Biochemist: The target is an HPt domain-containing protein from Bdellovibrio; HPt domains relay phosphoryl groups in bacterial signalling. The chosen site is chemically mixed: a greasy loop lies beside helices that carry acids, bases and polar amides. A binder has to cover the greasy part without leaving the charges unanswered.
Target sequence: MSGMTVPLDAKQKYLSRRLAELAKIQEMAHAPDWEFVIKVGHQIKGNAKTFEFPSLSHLGARLEEAGNVKDPHLLKDVCDELQANLESLNQNLTSSV
Starting binder sequence: MTAVERYRNEVKAHILKLVNDFKKGEAEADEAKDFVRSVVRHNKRVAKKIFSPKDAKEAIKKLEELKAELIAEVERVDAEMKAAAQ

Predicted complex (target, then binder):
């Protein structure tokens, strides 16, 4: 029983939550909620490893940076990359089950 | 320490990874509570597979108690954090 893993449904909820948060950020790209951007970025940076998605941690840090500097071009670039990575991870979960 | 007690403690340690993230502001309270529920539900099923029927019943009881304990802890900490932010 060494090395407990994160249950599949917890991983699926994690990815769904991040995708929903990302959608909200993108809907408000004309007038970004920079505090929300920072919060989402900070949380992904800190918790992605816990959900066994370590590749997302650096994207969380970049999202947080975009919010800290209020850079709409960095925000767009990071959101596009996060969207692609979250969708890929989500598809991999359904393929490996 | 019995095998069931050791198992319960291992499940707790696993859950605490995200509960600690929440306490550091790196997860929301509802996310932490959902994680508690998901991990406990999963490990109740595992307990049925790895223990005798008697020990599995004990393990399931201990995991339900653990779930209630950790959800209450998250709710208490969340209330404290919200009060401090006002």
């Amino acid at each position: 029983m060494s090395g407990m893993t994160v249950p599949l449904d917890a991983k699926q909820k994690y990815l769904s939550r991040r995708l929903a948060e990302l959608a909200k950020i993108q809907e408000m790209a004309h007038a970004p909620d920079w505090e929300f951007v920072i919060k989402v970025g900070h949380q992904i940076k800190g918790n992605a490893k816990t959900f066994e998605f370590p590749s997302l941690s650096h994207l969380g840090a970049r999202l947080e940076e975009a919010g800290n500097v209020k850079d709409p071009h960095l925000l767009k670039d990071v959101c596009d990359e996060l969207q692609a990575n979250l969708e890929s991870l989500n598809q991999n979960l359904t393929s490996s089950v | 320490m019995t095998a069931v007690e050791r198992y319960r403690n291992e499940v707790k340690a696993h859950i605490l990874k995200l509960v600690n993230d929440f306490k550091k502001g790196e997860a929301e309270a509802d996310e932490a509570k959902d994680f508690v529920r998901s991990v406990v539900r999963h490990n109740k099923r595992v307990a049925k597979k790895i223990f005798s029927p008697k020990d599995a019943k004990e393990a399931i009881k201990k995991l339900e108690e653990l779930k209630a304990e950790l959800i209450a802890e998250v709710e208490r900490v969340d209330a404290e954090m919200k009060a401090a932010a006002q």

Structural biologist: The binder is an 86-residue minibinder that uses two helices and the loop between them. Its first helix meets the target's Met4, Asn47, Thr50 and Phe51, and its second faces Val6, Pro7, Asp9, Arg17 and Arg18. Keep in mind that the structures and the binding changes alike are a computer model's predictions, and nobody has observed them in an experiment.

Biochemist: Start with His14 to Phe, on the binder's first helix. His14 rests on the target's Met4 and Thr5, and its side chain hydrogen-bonds to the backbone of Thr5. Is binding better after this substitution, or not?

Structural biologist: Better, yes, by the model's estimate, so Phe14 joins the template. The hydrogen bond goes, but Phe14 touches Met4, Thr5 and also Val6. The likely reason is that a greasy side chain suits this greasy loop better than a polar one.

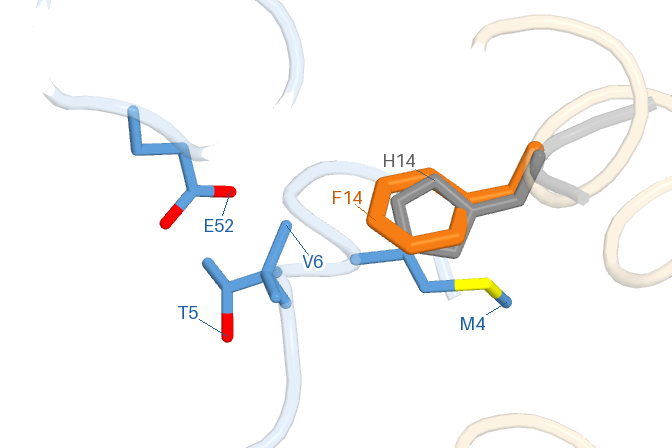
Close-up of His14 to Phe, with the old side chain in gray, the new one in orange and the target's Met4, Thr5, Val6 and Glu52 in blue. Here and below, any dashes link polar atoms that lie close in one sampled model; the text follows the consensus of the predictions, so the two can differ.

Biochemist: Next, Ile50 to Thr, on the second helix. Ile50 has no lasting contact with the target. Would the variant be a stronger or a weaker candidate?

Structural biologist: Neither; it is predicted to be equivalent, and the template keeps Ile50. Thr50 of the binder doesn't reach the target either, so there is probably little at the interface for the swap to alter.

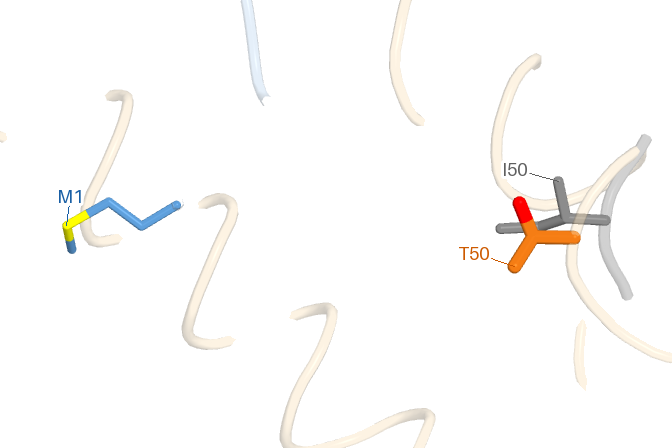
Close-up of Ile50 to Thr, with the target's Met1 drawn.

Biochemist: Arg41 to Lys, also on the second helix. Arg41 forms a salt bridge with the target's Asp9. How would the substitution change the interaction?

Structural biologist: It likely wouldn't change it, according to the prediction, so Arg41 stays. Yet Lys41 shows no steady contact, and the salt bridge is gone. Perhaps that bridge adds little here, or keeping a positive charge near Asp9 is enough.

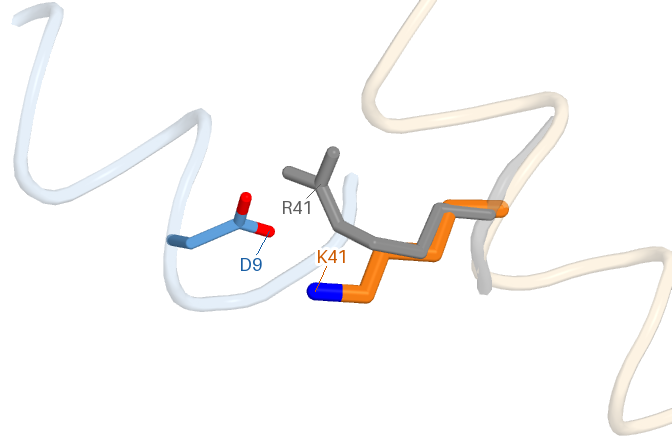
Close-up of Arg41 to Lys beside the target's Asp9.

Biochemist: Now the loop, with Glu26 to Asn. Glu26 lies against the target's Gly46, and its backbone hydrogen-bonds to Asn47. Is predicted binding better with Asn?

Structural biologist: Not better; unchanged, and the template keeps Glu26. Asn26 holds both contacts and adds a hydrogen bond to the target's His42. The backbone bond survives the swap, which may be why the side chain matters so little.

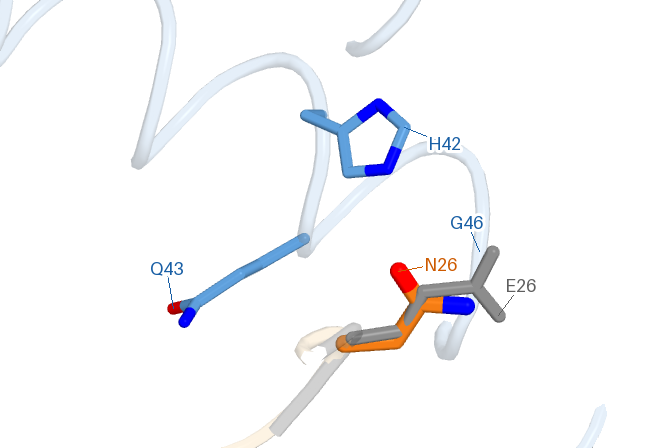
Close-up of Glu26 to Asn beside the target's His42, Gln43 and Gly46.

Biochemist: Lys17 to Asn, on the first helix. Lys17 makes only a marginal contact with the target's Thr50. Stronger or weaker?

Structural biologist: Neither, the model suggests; it seems equivalent, and Lys17 remains. Asn17 grazes Thr50 just as lightly. A position this peripheral probably has little say, even when it loses a charge.

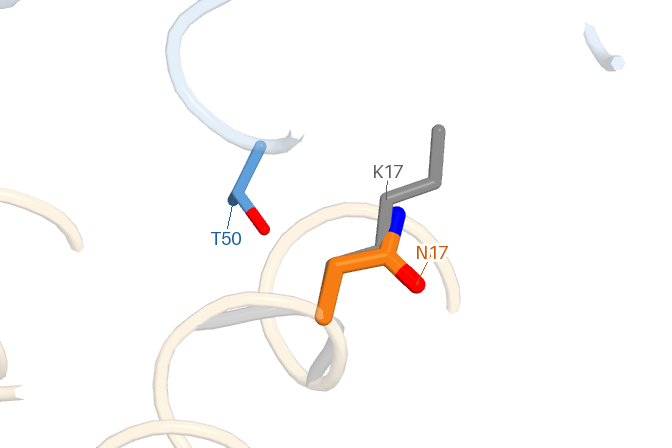
Close-up of Lys17 to Asn beside the target's Thr50.

Biochemist: Ala3 to Pro, near the start of the first helix, where Ala3 has no steady contact with the target. How would that change the interaction?

Structural biologist: It is expected to leave it as it was, so Ala3 stays. Pro3 doesn't meet the target either. Proline can disturb a helix, but this close to the chain's end the effect is probably small.

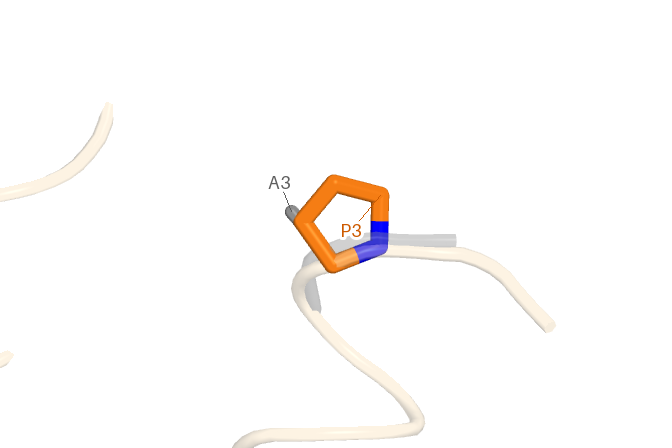
Close-up of Ala3 to Pro, where no target residue is close enough to be drawn.

Biochemist: Glu31 to Gln, on the second helix. Glu31 leans on the target's Arg17 and forms a salt bridge with Arg18. Is binding better after the substitution, or not?

Structural biologist: Not. It's worse, by the prediction, and Glu31 stays. Gln31 still touches Arg17, but the salt bridge is lost. New contacts from the binder's Glu10 to Met1 and Glu26 to His42 don't make up for it. Gln is close to Glu in size but neutral, so the missing charge is the likely cause.

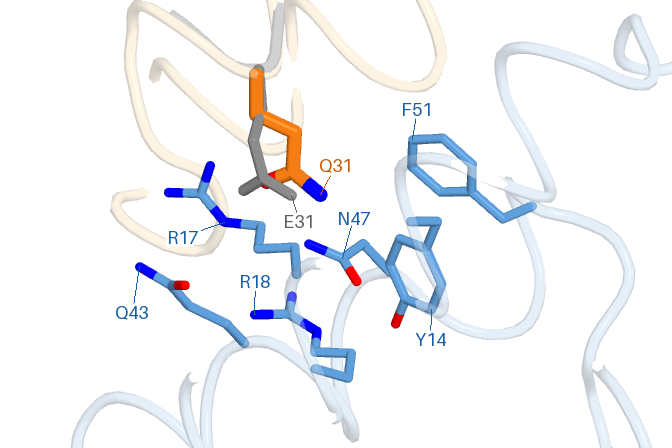
Close-up of Glu31 to Gln, with the target's Tyr14, Arg17, Arg18, Gln43, Asn47 and Phe51 drawn.

Biochemist: Asp21 to Leu, on the first helix. Asp21 sits against the target's Asn47 and hydrogen-bonds to Thr50. Would the variant be a stronger or a weaker candidate?

Structural biologist: Stronger, it seems from the model, and Leu21 joins Phe14 in the template. Leu21 touches both Asn47 and Thr50. Elsewhere, the binder's Leu18 loses its contact with Thr50, and Asp30 its salt bridge with Arg17. A plausible reading is that greasy contact serves this spot better than a charged side chain.

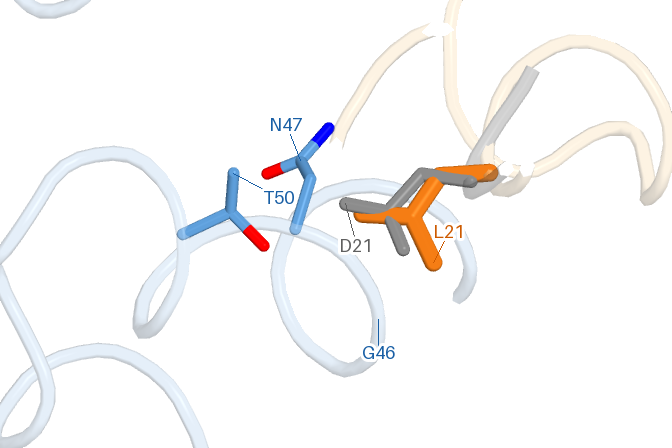
Close-up of Asp21 to Leu beside the target's Gly46, Asn47 and Thr50.

Biochemist: Arg45 to Glu, on the second helix, reverses a charge. Arg45 has no lasting contact with the target. How would this change the interaction?

Structural biologist: It likely wouldn't, by the model's reckoning, and Arg45 stays. Glu45 makes no steady contact either. Even a reversed charge seems to count for little at this distance from the target.

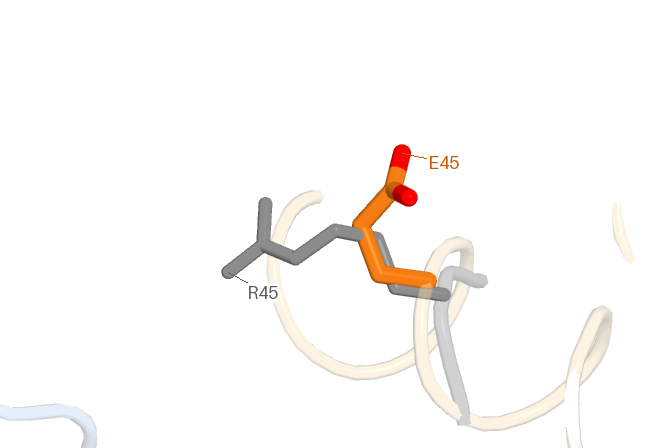
Close-up of Arg45 to Glu, where no target residue is close enough to be drawn.

Biochemist: Ala27 to Phe, in the loop. Ala27 only brushes the target's Gln43 and Asn47. Is predicted binding better with Phe?

Structural biologist: No, worse, so Ala27 stays. Phe27 gains contacts with Tyr14, Asn47 and Phe51, so the contact list doesn't explain the loss. One possibility is that the loop has little room for so large a side chain.

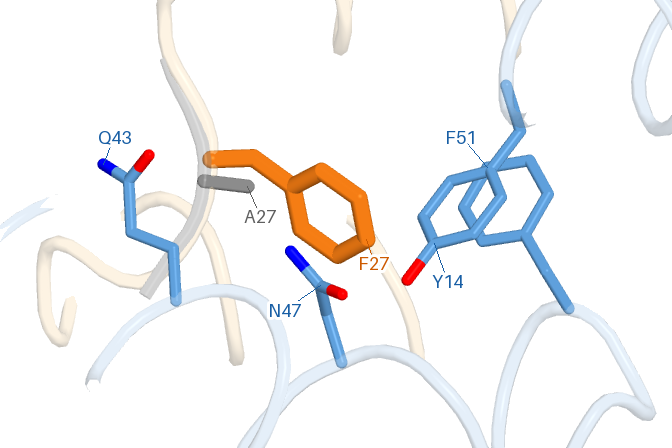
Close-up of Ala27 to Phe beside the target's Tyr14, Gln43, Asn47 and Phe51.

Biochemist: Back to Glu26, this time to Lys. In the current template, Glu26 keeps its backbone hydrogen bond to the target's Asn47. Stronger or weaker?

Structural biologist: Neither; the two are predicted to be equivalent, and Glu26 stays. Lys26 keeps the backbone bond and also touches His42. As with Asn at this position, the surviving backbone bond may explain the tolerance.

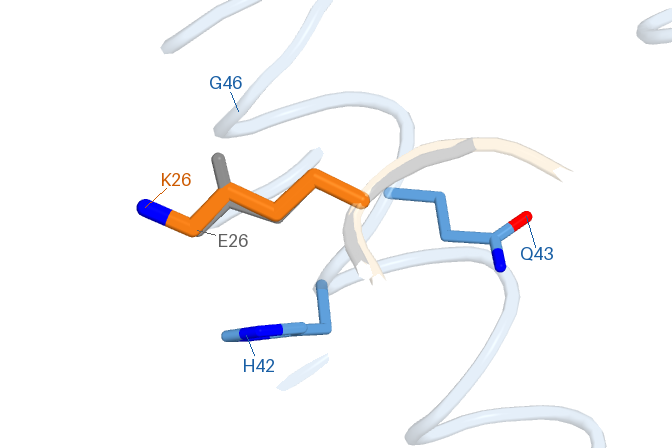
Close-up of Glu26 to Lys beside the target's His42, Gln43 and Gly46.

Biochemist: Phe35 to Met, on the second helix. Phe35 lies against the target's Val6 and Phe51. How would the substitution change the interaction?

Structural biologist: It would weaken it greatly, the model predicts, so Phe35 stays. Met35 still reaches Phe51 but loses Val6, touching Ala10 and Lys13 instead. Met is greasy too, so greasiness alone doesn't seem to be enough; the aromatic ring probably matters.

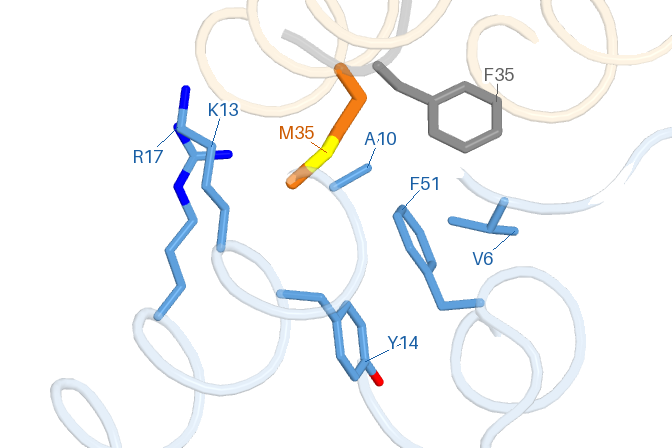
Close-up of Phe35 to Met, with the target's Val6, Ala10, Lys13, Tyr14, Arg17 and Phe51 drawn.

Biochemist: Glu28 to Asp, in the loop. Glu28 forms a salt bridge with the target's Lys39 and a hydrogen bond to Gln43. Is binding better after that, or not?

Structural biologist: Not better; unchanged, as far as the model can tell, and Glu28 stays. Asp28 makes the same two interactions. It is shorter but carries the same charge, which is probably what counts.

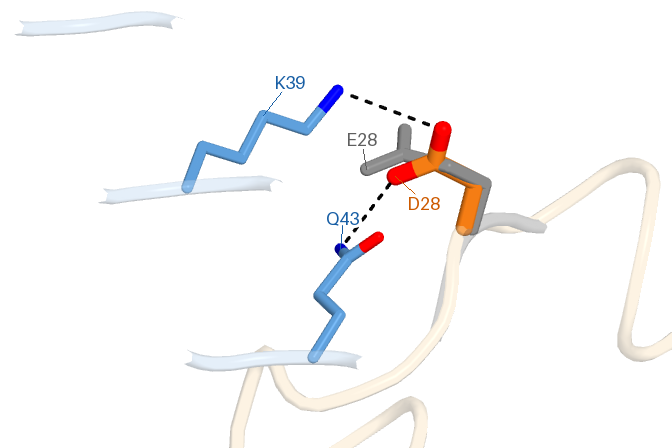
Close-up of Glu28 to Asp beside the target's Lys39 and Gln43.

Biochemist: Phe14, brought in earlier, to Leu. Phe14 touches the target's Met4, Thr5 and Val6. Would the Leu variant be a stronger or a weaker candidate?

Structural biologist: Neither; it comes out as equivalent in the prediction, and Phe14 stays. Leu14 keeps Met4 and Val6 but not Thr5. The binder's Tyr7 picks up Met4, while Leu21 loses Thr50. This suggests that position 14 needs a greasy side chain, not specifically a ring.

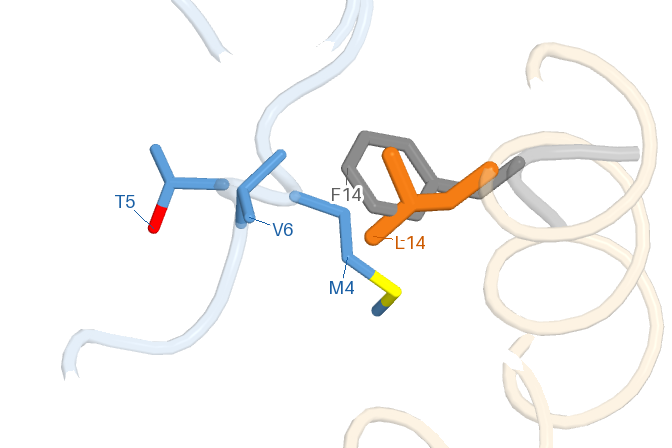
Close-up of Phe14 to Leu beside the target's Met4, Thr5 and Val6.

Biochemist: Gly25 to Arg, in the loop. The backbone of Gly25 hydrogen-bonds to the target's Gln43. How would Arg change the interaction?

Structural biologist: No real change is expected, and Gly25 stays. Arg25 makes the same backbone hydrogen bond, and its long side chain adds no listed contact, which fits the flat result.

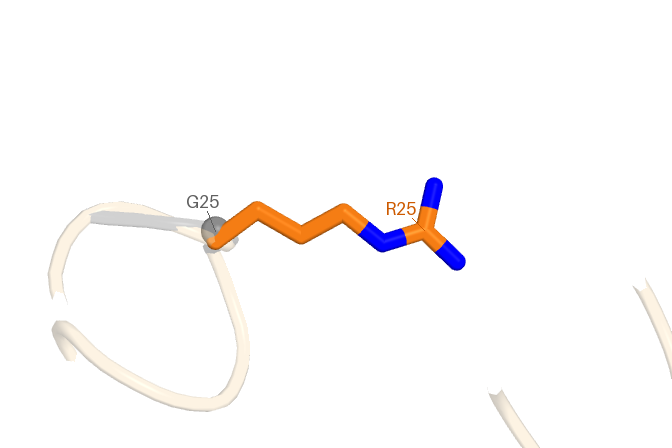
Close-up of Gly25 to Arg, where no target residue is close enough to be drawn.

Biochemist: Ala27 once more, now to Lys. Ala27 has just its slight contact with the target's Gln43 and Asn47. Is predicted binding better with Lys?

Structural biologist: Not. It's far worse, and Ala27 stays. Lys27 has no steady contact, and its neighbors suffer: Glu26 loses its backbone bond to Asn47, and Glu28 its salt bridge with Lys39. Phe did poorly here too, so bulk at this position is the likely problem.

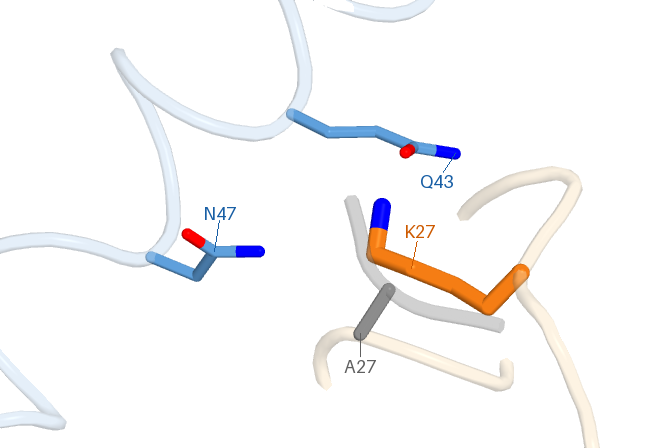
Close-up of Ala27 to Lys beside the target's Gln43 and Asn47.

Biochemist: Which design stands at the end?

Structural biologist: The template with two substitutions, His14 to Phe and Asp21 to Leu. It is predicted to bind far better than the starting design, and the model is confident of its interface.
Final binder sequence: MTAVERYRNEVKAFILKLVNLFKKGEAEADEAKDFVRSVVRHNKRVAKKIFSPKDAKEAIKKLEELKAELIAEVERVDAEMKAAAQ

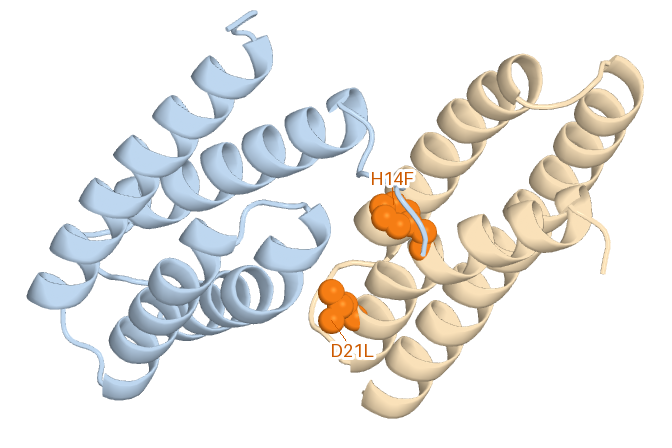
The whole final complex, with the target in pale blue, the binder in pale orange and the side chains that differ from the start as orange spheres.

Biochemist: So what does this target want from a binder?

Structural biologist: On the first helix, the predictions favor greasy side chains: Phe or Leu at position 14, facing Met4 and Val6, and Leu rather than Asp at 21, by Asn47 and Thr50. On the second helix, they favor Phe at 35, against Val6 and Phe51, and a negative charge at 31 for Arg17 and Arg18. In the loop, an acid at 28 answers Lys39, and either length serves; no neutral residue was tried there.

Biochemist: And what should a designer avoid?

Structural biologist: Large side chains at 27, since both Phe and Lys are predicted to hurt; neutralizing Glu31; and trading Phe35 for Met. Positions 25 and 26 tolerate the changes tried, perhaps because their backbones do the bonding. Position 41 tolerates Lys, even without its salt bridge to Asp9. Val11, Leu18, Asp34, Ser38, Val39 and His42 also touch the target in the final model, but none was varied, so their importance remains open.